# Minibinder design against a Rhodospirillales membrane protein

The target is a membrane protein from Rhodospirillales, and the sequence shown may be one domain of it.

Target: MQWTWDDTKDRRNRAKHGLPLSMGEVGLNDPLAISVPDPHPDGDRWISICAVGGRTVVVVHTWPDDGDREEAVGRIISVRPATSHERKRYEDGG

Starting binder: SKKKERLEIIKKMAEILIEEAKKGPEKTFTLILQKGNHLYVVKLRRRKDGSYYFIVQYIELNPQ

Backbone model:
């Protein structure tokens, strides 16, 4: 399974939130991540609350498609620190 | 703990998928379990070289 992202969005995310989009890849490998659909015109966006190195982050992403590719590919759109409420939600297990 | 319970459920679902993957040639095997307000989705995907990987999703169905 692979995660990809737009370099321009990565620069914007670093400027806005102080976090690289690559941090979202680490977070999305957390089997305890909690995902909620994020309705969008493109139809497949998700919001996931994840742990990364003792921190809690919120990742907006697509889900890996099932196409003919050998590796499923998902797209990371944004990464930000979780709020205290979101962190508590993650810690409580959803 | 709830985290330990969730990991055990995911592990058991993955073990089931490994056994199913031994029986047929399919590229993807999927198991879905709903428990309360949460949906567990586990997929096993096969690579051409015979290795495989898992895609795991834990979904909250009705967030408050």
């Amino acid at each position: 399974m692979q995660w990809t992202w737009d370099d321009t969005k990565d620069r914007r995310n670093r400027a806005k939130h102080g976090l690289p989009l690559s941090m979202g890849e680490v977070g999305l490998n957390d089997p305890l991540a909690i995902s909620v659909p994020d309705p969008h015109p493109d139809g497949d966006r998700w919001i996931s609350i994840c742990a990364v190195g003792g921190r809690t982050v919120v990742v907006v992403h697509t889900w890996p498609d099932d196409g003919d590719r050998e590796e499923a590919v998902g797209r990371i759109i944004s990464v930000r620190p979780a709020t205290s409420h979101e962190r508590k939600r993650y810690e409580d297990g959803g | 703990s709830k985290k330990k319970e969730r990991l055990e459920i995911i592990k058991k679902m993955a073990e089931i998928l490994i056994e199913e993957a031994k029986k047929g040639p399919e590229k993807t095997f999927t198991l879905i379990l709903q428990k309360g307000n949460h949906l567990y989705v586990v997929k096993l995907r096969r690579r051409k070289d015979g290795s495989y990987y898992f895609i795991v999703q834990y979904i909250e169905l009705n967030p408050q």

All structures and binding effects here are computed predictions, with no experimental measurements behind them.

## The patch from Pro31 to Ile34

The first candidate changes binder isoleucine 10 to valine, and computed binding goes down. In the binder's first helix, Ile10 only grazes target Pro31, and the shorter valine has no lasting contact. So marginal a contact hardly explains the loss. The starting design remains the current lead.

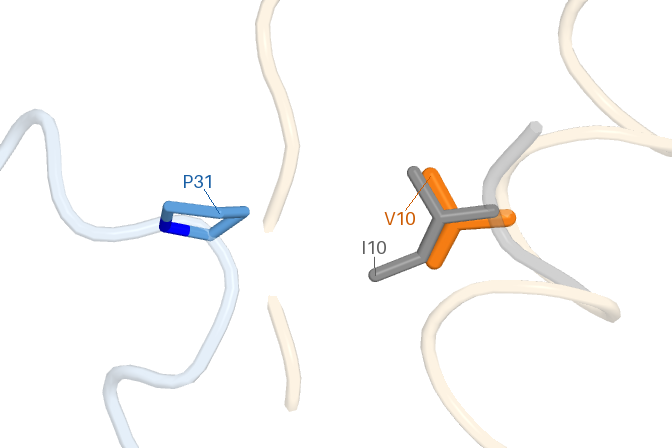
Isoleucine 10 to valine near target Pro31, with the old side chain in gray, the new one in orange and target residues in blue. In every panel, a dashed line is a polar contact in that particular model; the text counts only contacts that most of the models share.

Changing tyrosine 58 to isoleucine, in the binder's third strand, gives a large predicted gain. Tyrosine rests against target Ile34 and hydrogen bonds to the Gly93 backbone. Isoleucine gives up that bond but touches both Leu32 and Ile34, keeping the backbone pairing with target Ser35. A compact, branched hydrocarbon probably fits these nonpolar residues better than a long aromatic side chain. This candidate becomes the current lead.

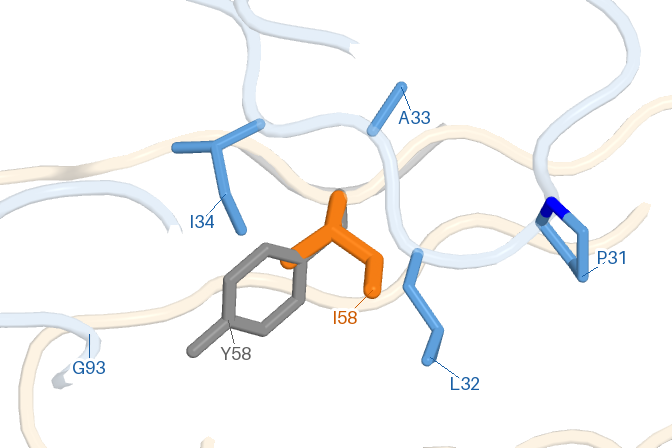
Tyrosine 58 to isoleucine, with target Leu32, Ile34 and Gly93.

## The acidic loop and Trp63

The edit of arginine 47 to valine, in the binder's second strand, is predicted to weaken binding greatly. Arginine lies along target Glu70 and forms a salt bridge with Glu71, whereas valine scarcely reaches either. This acidic stretch appears to favor a long, positively charged partner, so Arg47 stays.

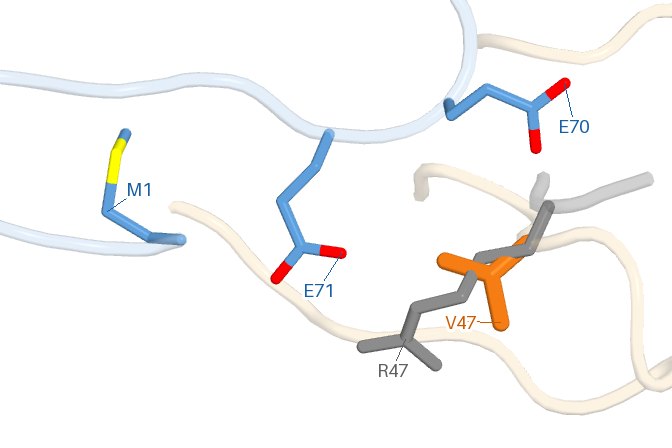
Arginine 47 to valine beside target Glu70 and Glu71.

With isoleucine 55 to valine, computed binding falls. Both side chains sit on the third strand against target Met1 and Trp63, so the partners are unchanged. Valine is one carbon smaller and may fill the space less well, although binder Arg45 also loses hydrogen bonds to the target backbone. The current lead keeps Ile55.

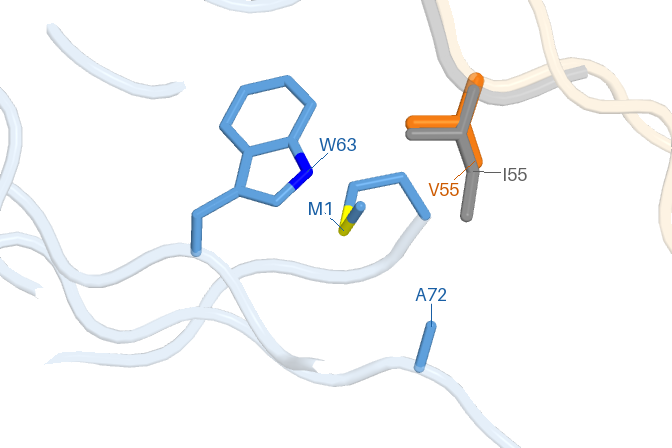
Isoleucine 55 to valine against target Met1 and Trp63.

## Around Arg89, Tyr90 and Glu91

Changing glutamate 60 to asparagine brings a predicted loss and is not carried forward. The binder's third strand still pairs with target Ser35 at this position, but the shorter, neutral side chain loses the salt bridge to Arg89 and the contact with Ile34. Binder Ile58 also slips off Ile34. Glutamate's charge and reach probably both help here.

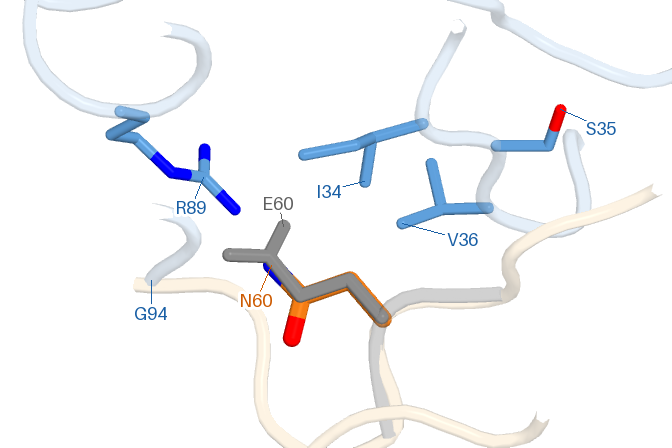
Glutamate 60 to asparagine, with target Ile34, Ser35 and Arg89.

Lysine 3 to histidine, in the binder's first helix, leaves computed binding about level. Lysine touches target Leu32 and forms a salt bridge with Glu91. Histidine keeps Leu32 and turns to Tyr90, lying against it and hydrogen bonding to its backbone. The salt bridge seems replaceable, but the current lead stands.

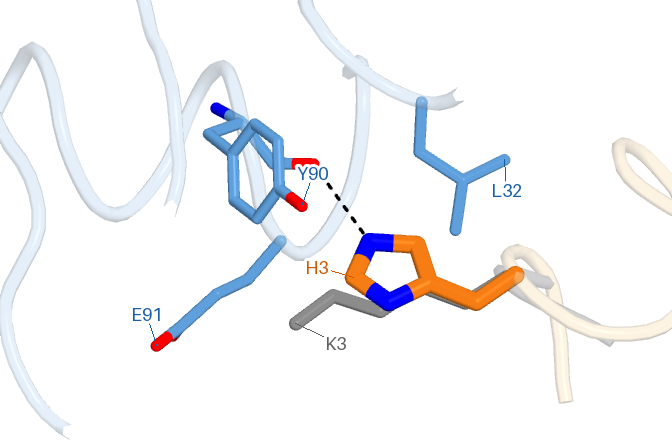
Lysine 3 to histidine among target Leu32, Tyr90 and Glu91.

## From Asp65 to Ala72 and the nearby tryptophans

Reversing a charge on the binder's second strand, arginine 45 to aspartate, makes little difference to predicted binding. Arginine has a salt bridge to target Asp66, touches Ala72 and hydrogen bonds to the backbones of Asp65 and Arg69. Aspartate only brushes Asp68 and Arg69. Meanwhile, binder Arg47 moves its salt bridge from target Glu71 to Glu70. The contacts do not explain this tolerance, though a flexible loop might accommodate the change. The edit is set aside.

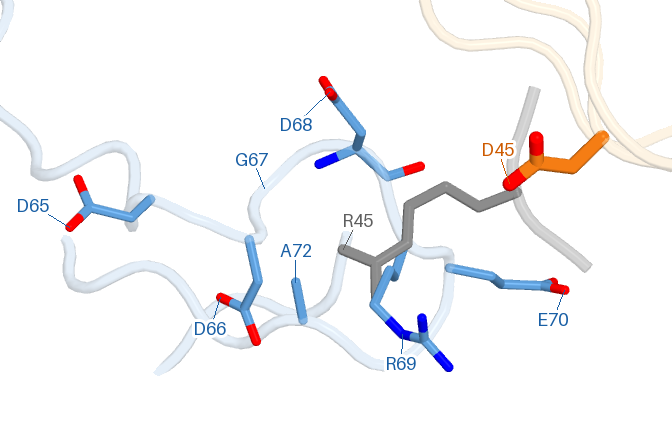
Arginine 45 to aspartate beside target Asp65, Asp66, Asp68 and Arg69.

Tyrosine 53 to arginine is predicted to weaken binding. From the binder's third strand, tyrosine lies against target Met1 and Glu71 and hydrogen bonds to the backbones of Glu70 and Ala72. Arginine instead touches Glu70 and bonds to the Asp68 backbone. Even beside an acidic loop, added positive charge apparently cannot replace the ring and its hydroxyl, and Tyr53 stays.

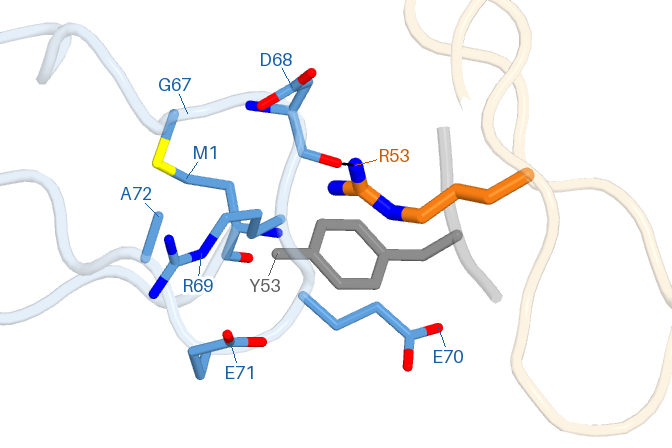
Tyrosine 53 to arginine, with target Met1, Asp68, Glu70, Glu71 and Ala72.

The next candidate combines glutamine 57 to histidine with glutamine 64 to glutamate, and computed binding drops. On the third strand, Gln57 contacts target Ser35, Trp46 and Trp63, while histidine retains only Trp63. Binder Ile55 also loses Trp63, and Ile58 loses Ile34. At the binder's tail, either residue at position 64 merely skims the target near His85. The contacts point toward position 57, but the two effects cannot be separated, and neither edit is kept.

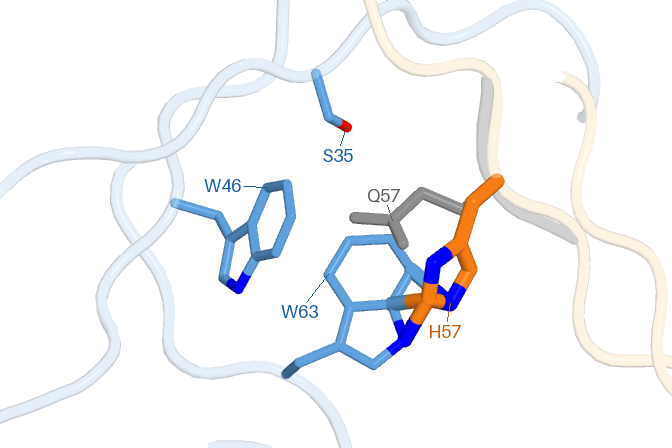
Glutamine 57 to histidine near target Ser35, Trp46 and Trp63.

For tyrosine 53 to asparagine, the result is a predicted loss. The small amide makes no sustained contact, giving up target Met1 and the stretch from Glu70 to Ala72. Together with the arginine result, this suggests that hydrogen bonding ability alone is insufficient and that tyrosine's size and shape matter. The current lead is unchanged.

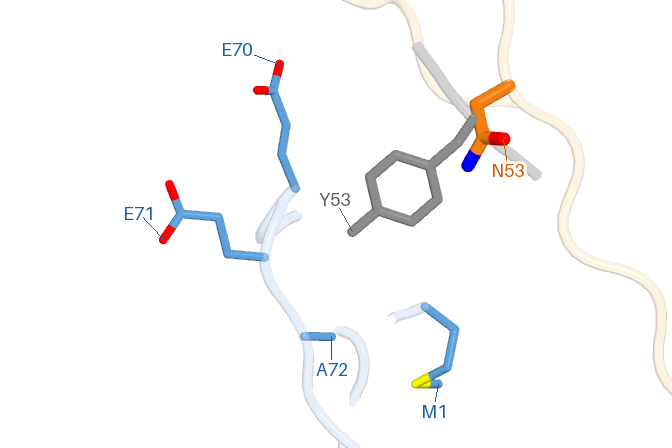
Tyrosine 53 to asparagine, with target Met1, Glu70, Glu71 and Ala72.

## Leu32 and the target's C-terminal end

Valine 56 to isoleucine has essentially no effect on computed binding. Either residue on the binder's third strand makes only glancing contact with target Pro31 and Trp63, so the extra carbon seems to find little to engage. The current lead retains valine.

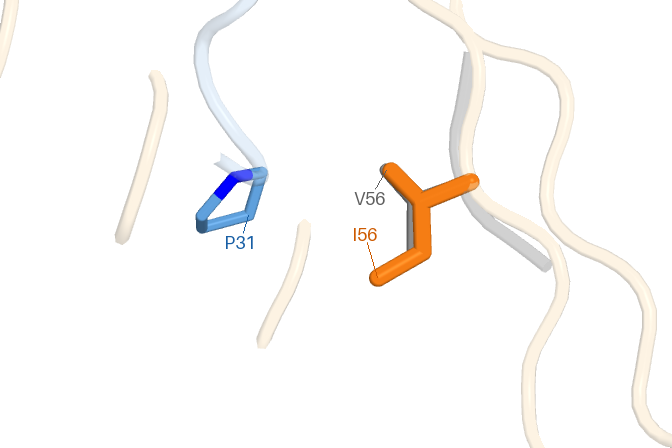
Valine 56 to isoleucine near target Pro31.

Changing lysine 3 to leucine is predicted to strengthen binding. Leucine drops the salt bridge to target Glu91 and settles against Leu32 and Tyr90, while binder Arg6 adds a hydrogen bond to the Leu32 backbone. Histidine reached the same residues without a predicted gain, so leucine's nonpolar character or shape is the likely advantage. This candidate is now the current lead.

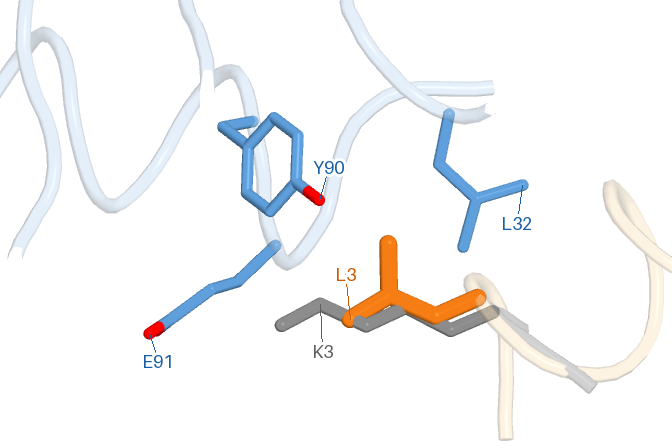
Lysine 3 to leucine, with target Leu32, Tyr90 and Glu91.

Leucine 7 to alanine, paired with proline 25 to threonine, leaves predicted binding much as it was. In the binder's first helix, alanine still touches target Leu32, as leucine does. Position 25 lies in a binder loop and has no regular contact with the target before or after. Neither edit is adopted.

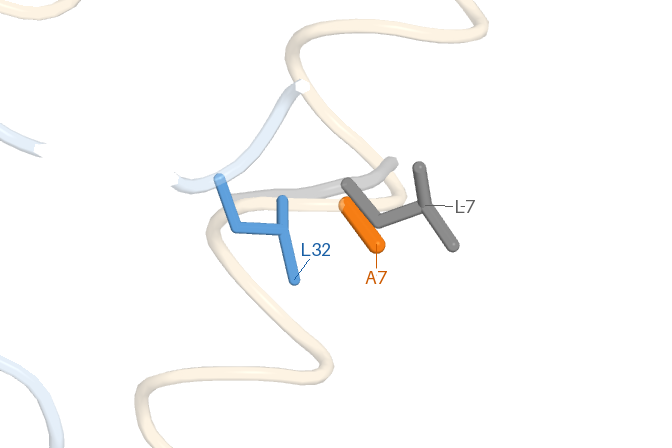
Leucine 7 to alanine beside target Leu32.

On its own, leucine 7 to alanine is also neutral for computed binding. The contact with target Leu32 persists, suggesting that leucine's extra bulk adds little and that the threonine was not masking a substantial effect. The current lead keeps Leu7.

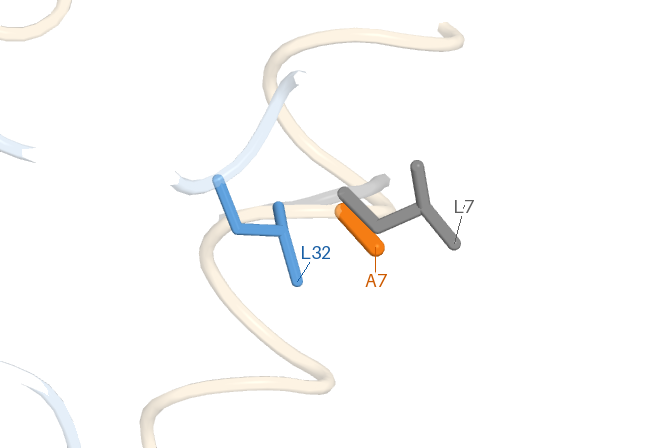
Leucine 7 to alanine as a single edit, with target Leu32.

Arginine 6 to tryptophan together with lysine 48 to serine produces a large predicted loss. In the current lead, Arg6 reaches from the first helix to hydrogen bond with the backbones of target Leu32 and Tyr90. Binder Lys48, in a loop, lies against target Glu70 and bonds to it through the backbone. The edited binder cannot be placed reliably on the target, so its contacts are unknown. A bulky ring at position 6 or a short side chain at 48 could be responsible, and both edits are dropped.

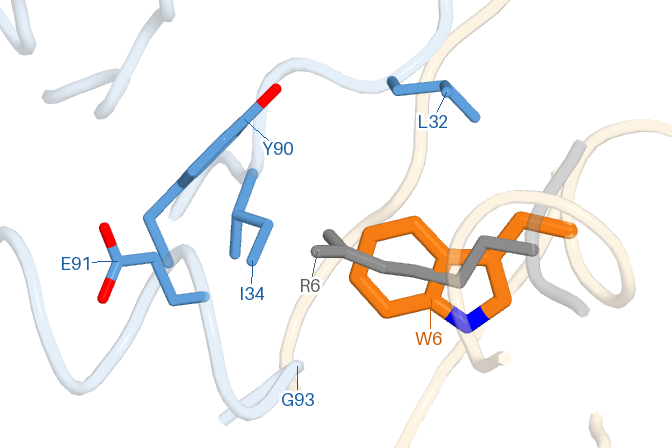
Arginine 6 to tryptophan, with target Leu32, Ile34, Tyr90 and Gly93.

## Ile34, Gly93 and Gly94

Computed binding goes up with isoleucine 10 to valine plus histidine 38 to phenylalanine. On the binder's second strand, histidine touches target Gly93 and Gly94. Phenylalanine keeps those contacts and adds Ile34, which binder Arg6 now also touches. Val10 remains peripheral, just brushing target Pro31. A nonpolar ring plausibly suits this surface, and valine alone gave a predicted loss earlier. However, that was in a different background and phenylalanine is never tested alone, so the credit belongs to the pair. Both edits enter the current lead.

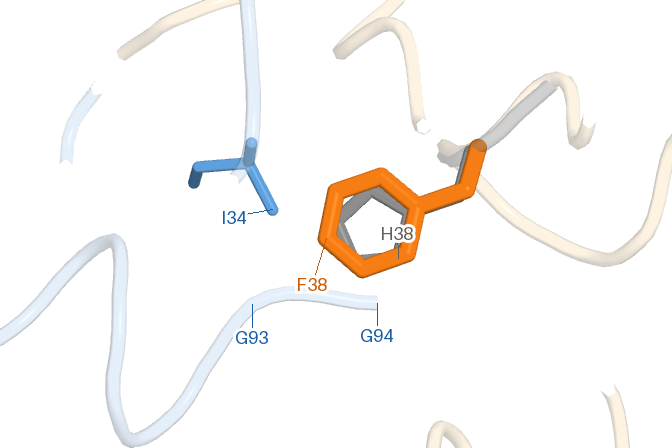
Histidine 38 to phenylalanine against target Ile34, Gly93 and Gly94.

Changing isoleucine 58 to tyrosine lowers computed binding sharply. Tyrosine keeps target Ile34 and the Ser35 backbone pairing, but leaves Leu32 and reaches toward Gly93 and Gly94, hydrogen bonding to the latter's backbone. Binder Arg6 loses Ile34, and Gln57 loses Trp46. Isoleucine is thus favored in both backgrounds, probably because it covers Leu32 and Ile34 together, and it stays.

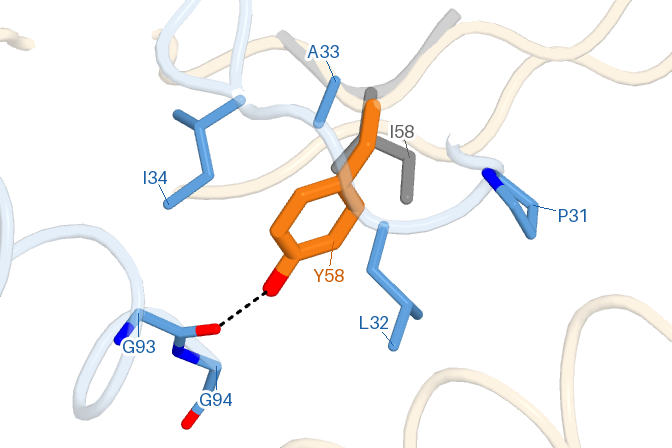
Isoleucine 58 to tyrosine, with target Leu32, Ile34, Gly93 and Gly94.

## What the target favors

The best design carries lysine 3 to leucine, isoleucine 10 to valine, histidine 38 to phenylalanine and tyrosine 58 to isoleucine. It shows a large predicted gain over the start, and its interface is modelled with confidence.

Final binder: SKLKERLEIVKKMAEILIEEAKKGPEKTFTLILQKGNFLYVVKLRRRKDGSYYFIVQIIELNPQ

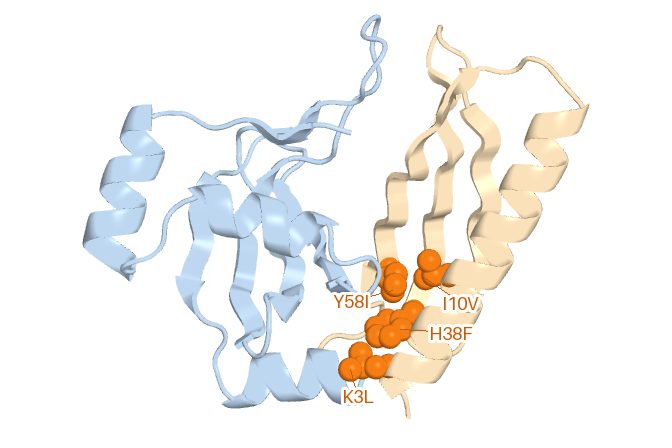
The final complex, with the target in pale blue, the binder in pale orange and side chains that differ from the start as orange spheres.

The predictions favor a binder strand paired with target Ser35, with nonpolar side chains covering the neighboring Leu32 and Ile34. Isoleucine at binder position 58 has the strongest support, followed by leucine at 3 against target Leu32 and Tyr90. Phenylalanine at 38 covers target Ile34, Gly93 and Gly94, though it is supported only alongside valine at 10.

Elsewhere, the predictions favor keeping binder Ile55 against target Met1 and Trp63, and binder Tyr53 between target Met1 and the acidic loop. Charge appears most useful at binder Arg47, facing target Glu70 and Glu71, and at binder Glu60, facing target Arg89. Binder Arg6, Lys48 and Gln57 are prudent to retain, although each was changed only in a pair. Positions 7, 25, 45 and 56 tolerate the substitutions tried.

The predictions argue against tyrosine at 58, arginine or asparagine at 53, trimming Ile55, and short neutral replacements at 47 or 60.